Side-chain replacements in a minibinder against egg-white cystatin

A tryptophan on a helical stretch of the target, egg-white cystatin, was the landmark of this site, with two helices of a 63-residue minibinder gathered around its ring.

Target sequence: MSFGWGLALFCYLSLWDLARTSNVLYLEKPNSTTRPGFPRPMNTNDPGVRRAARFGVYRYNNSSNDIFLFKESCITKAMVQVVRGLKYMLNVEIGRTVCDKRGHSNLDSCDFQKKKKLQQMFRCYFEVWTVPWLQRVQVLLALCH

Starting binder: QNFDMTEPEGFLSRLALIESQKGIDGVRAVLHNPKYREDVEKVYRNGSEPQKKALRQLEREAQ

Modelled complex:
Amino acid sequence: MSFGWGLALFCYLSLWDLARTSNVLYLEKPNSTTRPGFPRPMNTNDPGVRRAARFGVYRYNNSSNDIFLFKESCITKAMVQVVRGLKYMLNVEIGRTVCDKRGHSNLDSCDFQKKKKLQQMFRCYFEVWTVPWLQRVQVLLALCH
Amino acid sequence: QNFDMTEPEGFLSRLALIESQKGIDGVRAVLHNPKYREDVEKVYRNGSEPQKKALRQLEREAQ
């Protein structure tokens, strides 16, 4: 068995560990912090923007007393901020669909109400925080009127 | 307003934005660029296990 291969692996790991230890020895903080990015505009068709808007819609539907599910009809403004993950700040119009709230409907297949007396639209503001390395999405704010 | 982040968190957050805007091709461009090699190494050196796992997955996808 090659003894040199095992020694090379240990040397590699030792260099990695020494680099970490050297940072501590200088009483430097182990990791520097960075400030959040400045909020910036995003294309409203961006896939991340569209996913974030859908989570805002899920939050609205979860707390709604309506018989029907609502769905995003238009994302009118999108901002993103690099924080611990991404924070989306979205202006979204949502509309009532033909899908019953109690059903197991995929919103992608839900058409908007076509009968005028059943139509309803709200203007919403959503803040949605995503942490991709945790596969976590949190709706921080959902305000509709 | 406690959105300060570690350098591994900052790098992974910017990669997530790039992936959103440009897909895996954008991520590949960053990961294969020597300019960002130190940023990659900081994730492996200083990142949490979920952060390191996420970067390993992105590197695999970007091959």
């Amino acid at each position: 068995m090659s003894f040199g291969w095992g020694l090379a692996l240990f040397c590699y790991l030792s260099l990695w560990d020494l680099a970490r230890t050297s940072n501590v020895l200088y009483l430097e903080k182990p990791n520097s912090t960075t400030r959040p990015g400045f909020p910036r505009p995003m294309n409203t068709n961006d896939p991340g923007v569209r996913r974030a808007a859908r989570f805002g819609v899920y939050r609205y539907n979860n707390s709604s007393n309506d018989i029907f599910l609502f769905k995003e009809s238009c994302i009118t403004k999108a901002m993103v901020q690099v924080v611990r993950g991404l924070k989306y700040m979205l202006n979204v119009e949502i509309g009532r669909t033909v899908c019953d709230k109690r059903g197991h409907s995929n919103l992608d297949s839900c058409d908007f109400q076509k009968k005028k007396k059943l139509q309803q639209m709200f203007r919403c503001y959503f803040e949605v925080w995503t942490v991709p390395w945790l596969q976590r999405v949190q709706v921080l704010l959902a305000l509709c009127h | 307003q406690n959105f300060d982040m570690t350098e591994p968190e900052g790098f992974l957050s910017r990669l997530a934005l790039i992936e959103s805007q440009k897909g895996i091709d954008g991520v590949r461009a960053v990961l294969h660029n020597p300019k960002y090699r130190e940023d990659v190494e900081k994730v492996y050196r200083n990142g949490s296990e979920p952060q390191k796992k996420a970067l390993r997955q992105l590197e695999r996808e970007a091959q």

Every structure and binding change here came from computational prediction, and none was measured.

At the start, binder helices 1 and 4 met that tryptophan, W133. Helix 1 also crossed target G85, L86, V80 and M42, while the binder's N-terminal loop lay along target V82 to R84. Each mutant was built on, and compared with, the best design so far, called the template. Replacements always refer to the binder.

1. P50M replaced a helix 4 proline that rested on target L134. Introducing it gave a decline in predicted binding. The methionine only grazed target W133, and the binder moved, its Y36 hydrogen bonding to the backbone of target L27. The compact proline ring probably helped seat helix 4.

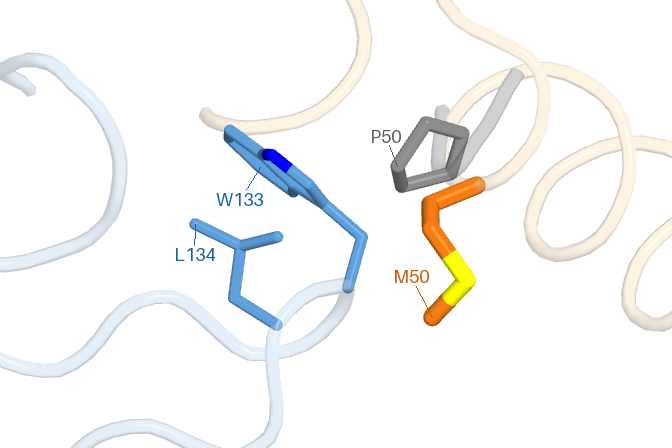
P50M, with the old side chain gray, the new one orange, and target W133 and L134 blue. The close-ups each come from a single predicted structure, whose polar contacts are dashed; the description keeps to bonds found in a majority of the models.

2. R45K exchanged basic residues at a helix 3 position with no lasting target contact. The variant was predicted to keep the template's affinity and was not adopted. Although the binder shifted, lysine found no regular partner either.

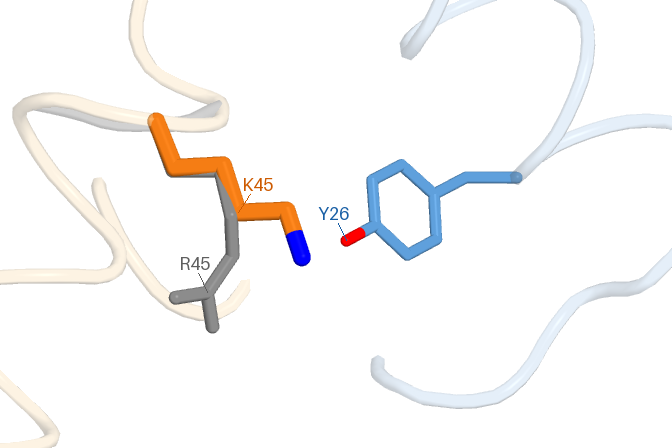
R45K with target Y26.

3. R14H changed a helix 1 arginine that only brushed target V82. Modelled binding deteriorated sharply. The mutant could not be placed reliably on the target, which so faint an original contact did not explain.

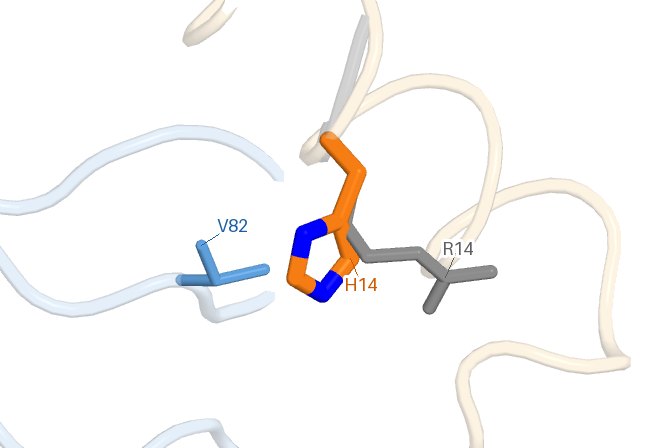
R14H overlaid on the template's pose, with target V82.

4. M5Q altered a loop methionine that lay against target V82, V83 and R84 and shared a backbone hydrogen bond with target T34. The variant was expected to bind far less tightly than the template. No dependable arrangement emerged. Glutamine is similar in length, so its polar amide was the likely misfit beside the valines.

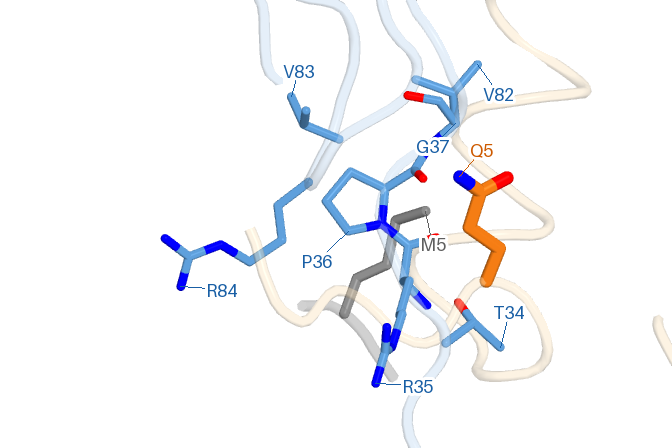
M5Q overlaid on the template's pose, with target T34, V82, V83 and R84.

5. R45S shortened the helix 3 arginine that had no steady partner. With serine, predicted affinity stayed where it was, and the template stood. The binder moved but the position remained unengaged, suggesting that neither length nor charge mattered much there.

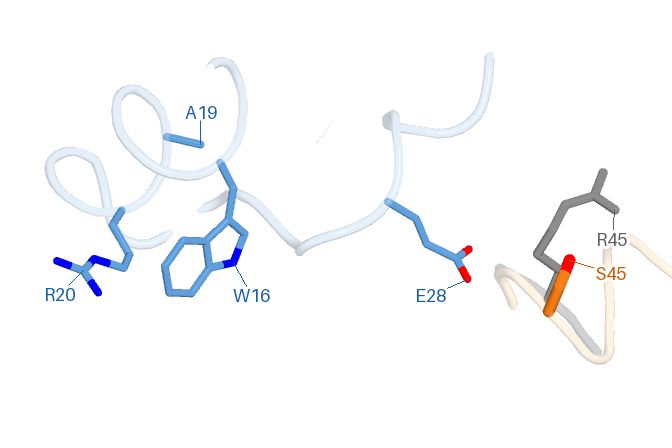
R45S with target W16, A19, R20 and E28.

6. E7K reversed the charge of a helix 1 glutamate that touched target S32 and hydrogen bonded to it, backbone to backbone. The result was a decline in computed binding. Lysine made no lasting contact, and the binder slid: its M5 left target V83 and R84 for P30, while its F3 and I18 met target R84 and Y26, respectively. Those additions apparently did not cover the losses.

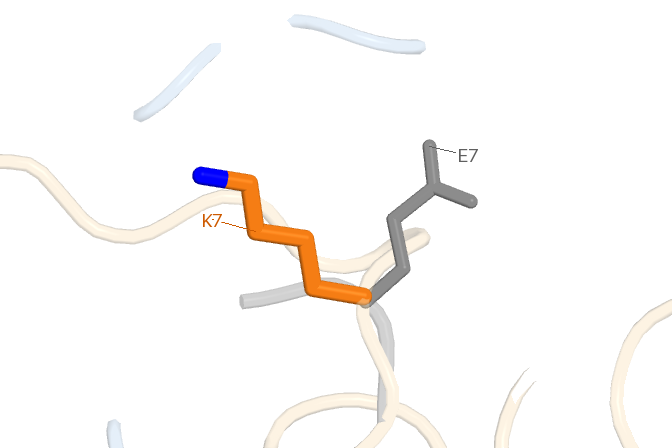
E7K, with no target residue near enough to draw.

7. E7Q put a neutral amide at the same position beside target S32. This variant was predicted to lose affinity. The binder shifted, position 7 came free, its M5 lost target V83 and R84, and its A16 lost target L86. Since glutamine nearly matches glutamate in shape, the charge may have helped hold this region in place.

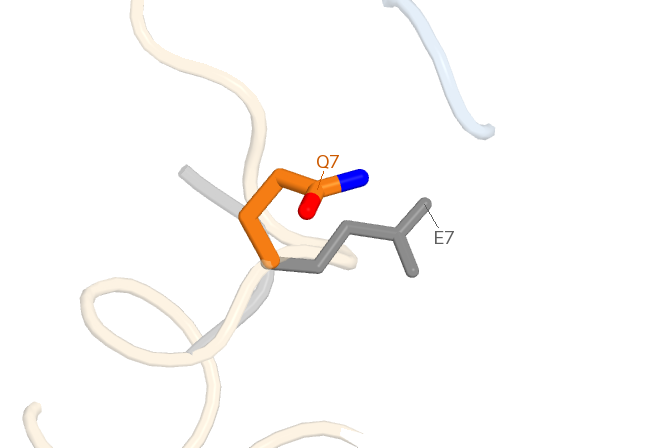
E7Q, shown without target residues.

8. E41K flipped a helix 3 charge that had no consistent contact with the target. Modelled binding remained comparable, and the replacement was not kept. Lysine was equally unengaged, presumably why the reversal mattered little.

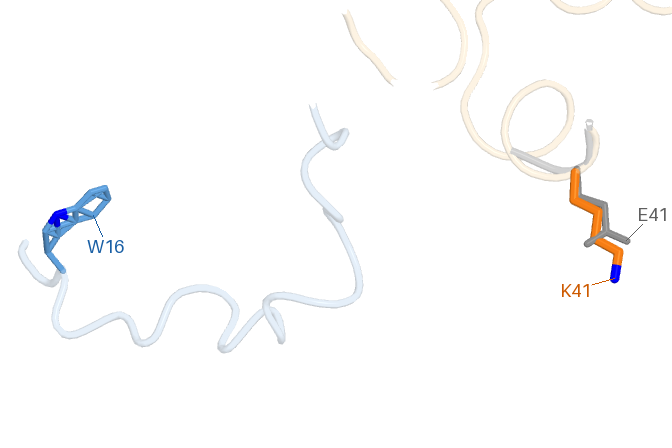
E41K with target W16.

9. E7T put a short, branched residue in place of the glutamate that met target S32. The variant was expected to bind much less tightly than the template. Its placement was uncertain. All three replacements here removed the carboxylate and fared worse, suggesting that the side chain mattered even though the hydrogen bond used the backbone.

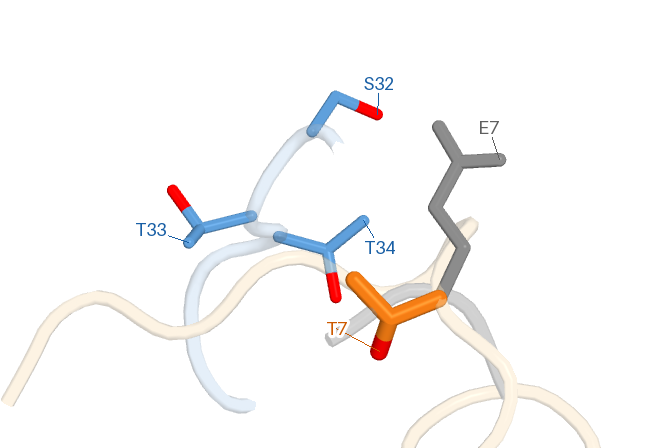
E7T overlaid on the template's pose, with target S32, T33 and T34.

10. L17F enlarged a helix 1 leucine nestled among target M42, V80 and L86. With phenylalanine, predicted affinity fell. The ring kept target V80 and L86 but traded M42 for R40 and V82. The displaced binder gained a salt bridge from its D39 to target K29, while its S20 lost target D46 and its P50 lost target L134. The ring was probably too bulky for the leucine's seat.

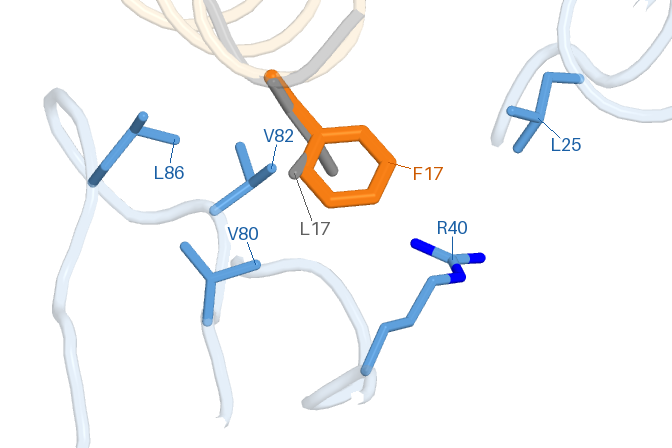
L17F with target R40, V80, V82 and L86.

11. R14E reversed the charge of the arginine that skimmed target V82. Introducing it brought an improvement in predicted binding, and this mutant became the template. Glutamate formed a salt bridge with target R40 and settled against V82, while the backbone of binder D4 gained a hydrogen bond to target R84. Offering R40 an opposite charge, which neither arginine nor histidine could do, was the likely benefit.

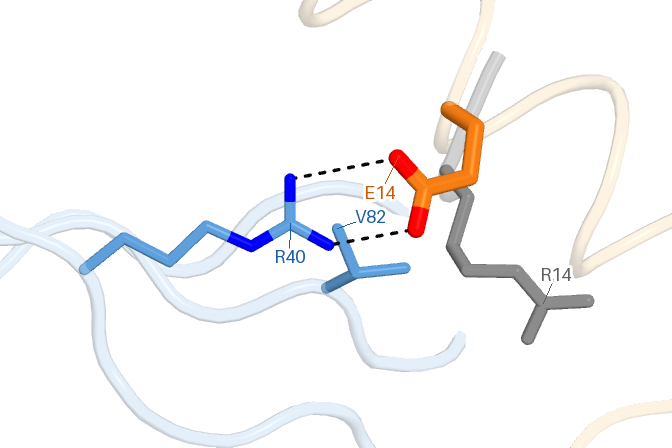
R14E with target R40 and V82.

12. A16M lengthened a helix 1 alanine touching target L86 and P132. The variant was predicted to retain the template's affinity and was not carried forward. Methionine kept target P132 and exchanged L86 for W133. Binder Q1 reached target W129, but binder S20 lost its hydrogen bond to the target G48 backbone, so gains and losses may have cancelled.

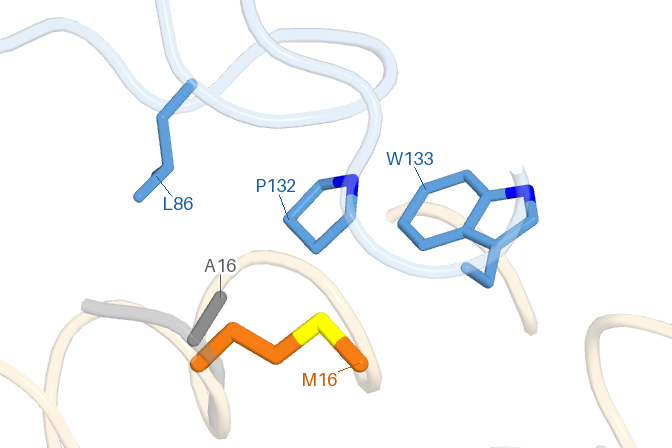
A16M with target L86, P132 and W133.

13. S13N changed a helix 1 serine that sat against target G85 and hydrogen bonded to the backbone of target V83 and G85. Computed binding deteriorated severely. No convincing complex formed, and such a close approach to the target backbone probably left no room for asparagine.

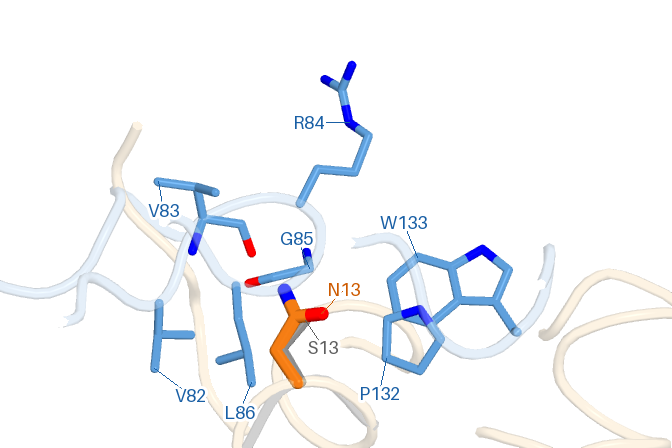
S13N overlaid on the template's pose, with target V83, R84, G85 and L86.

14. L12V trimmed a helix 1 leucine lying on target W133. The variant was expected to bind far less tightly than the template. Valine still touched the tryptophan, but the binder moved. Shorter reach or valine's poorer fit in a helix could have been responsible.

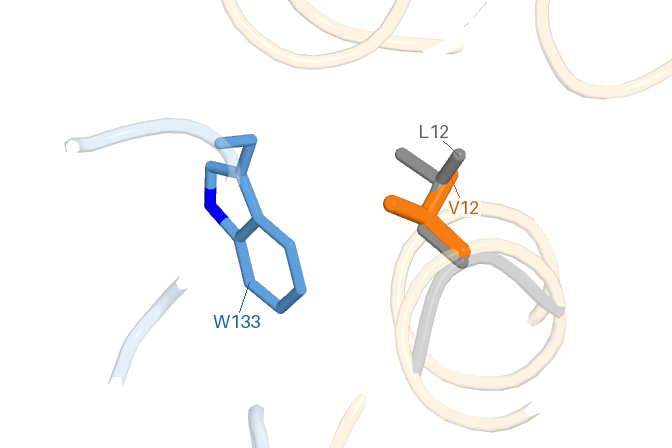
L12V with target W133.

15. Q21K added a charge where helix 1 met target M42. With lysine, modelled affinity fell. That contact survived, but binder D4, S13 and P50 lost their links to target R84, V83 and L134, respectively. Repulsion from nearby target R40 was one possible cause.

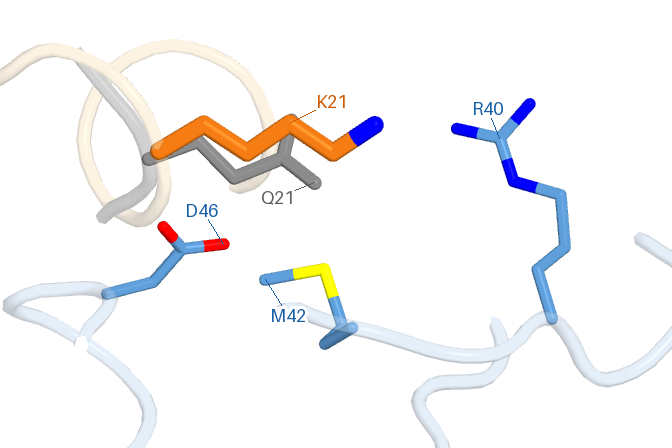
Q21K with target R40, M42 and D46.

16. Q51M replaced a helix 4 glutamine leaning on target W133. Introducing it yielded an improvement in computed binding, so the template now carried R14E+Q51M. Methionine touched the same residue, and its nonpolar side chain probably suited the indole ring better than an amide had.

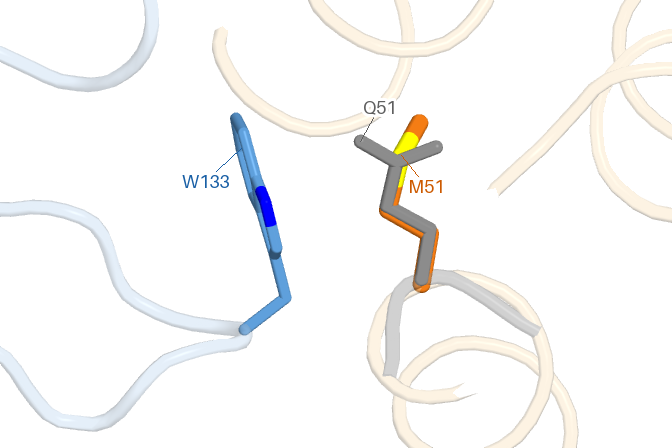
Q51M with target W133.

17. K35F put an aromatic ring in place of a loop lysine with no persistent target contact. The variant was predicted to lose affinity. Phenylalanine found no partner either. Binder F3 gained a backbone hydrogen bond with target R84 and binder D4 touched target T33, while binder S20 lost its bond to target G48. These remote changes offered no clear explanation.

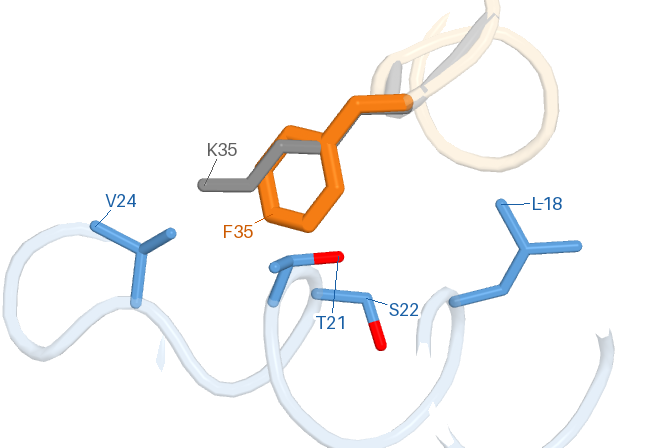
K35F with target L18, T21, S22 and V24.

18. D39S removed a helix 3 charge that had no stable partner on the target. Predicted binding deteriorated greatly. Serine was also unengaged, yet the binder shifted: its F3 left target W129 for P36 and V82, and its D4 and M5 lost their hydrogen bonds to target R84 and T34. The effect seemed indirect, perhaps acting through the binder's fold or overall charge.

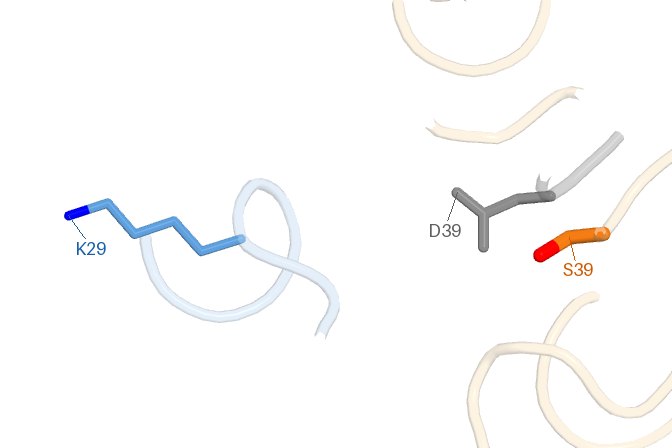
D39S with target K29.

19. A16F placed a ring on the helix 1 alanine, which in this template touched only target P132. The variant was expected to bind more tightly than the template and was kept. Phenylalanine contacted both target P132 and W133. Methionine had reached the same pair without benefit, so a flat aromatic face may have fitted better, although that mutant predated Q51M.

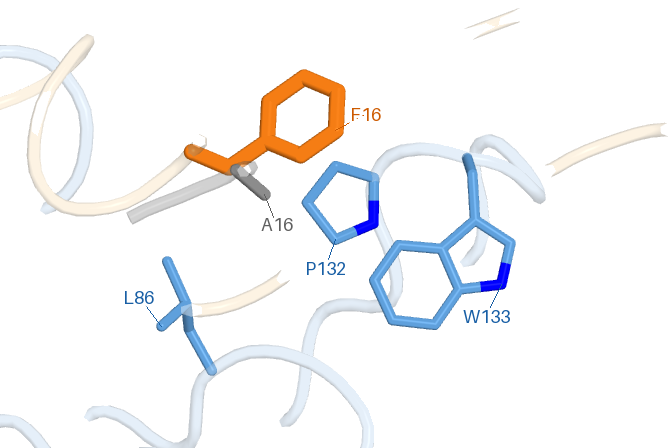
A16F with target L86, P132 and W133.

The best design was R14E+A16F+Q51M, with a confidently modelled interface and far better predicted binding than the start.

Final binder: QNFDMTEPEGFLSELFLIESQKGIDGVRAVLHNPKYREDVEKVYRNGSEPMKKALRQLEREAQ

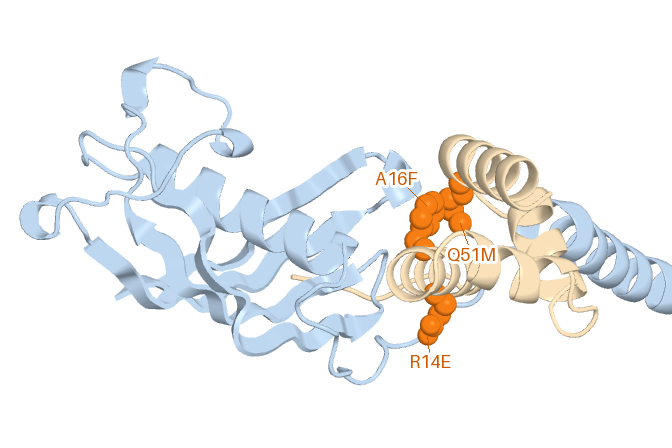
The final complex, with the target pale blue, the binder pale orange and the R14E+A16F+Q51M side chains as orange spheres.

Overall, the predictions favored a largely nonpolar collar around target W133, with binder leucine at 12, phenylalanine at 16, proline at 50 and methionine at 51, joined by the untested E9 and A54. They also favored binder methionine at 5 against target V82 and V83, and leucine at 17 against target M42, V80 and L86. The preferred polar residues on the binder were glutamate at 14 facing target R40, glutamate at 7 beside target S32, and a small serine at 13 against the target backbone. Binder S20, never varied, added hydrogen bonds to target D46 and G48.

On the binder, the predictions argued against extra bulk at 13 or 17, a shorter branched residue at 12, a polar amide at 5, histidine at 14, positive charge at 21 and loss of the acid at 7. Positions 41 and 45 tolerated the replacements tried, but K35 and D39 were better left alone despite having no steady contact with the target.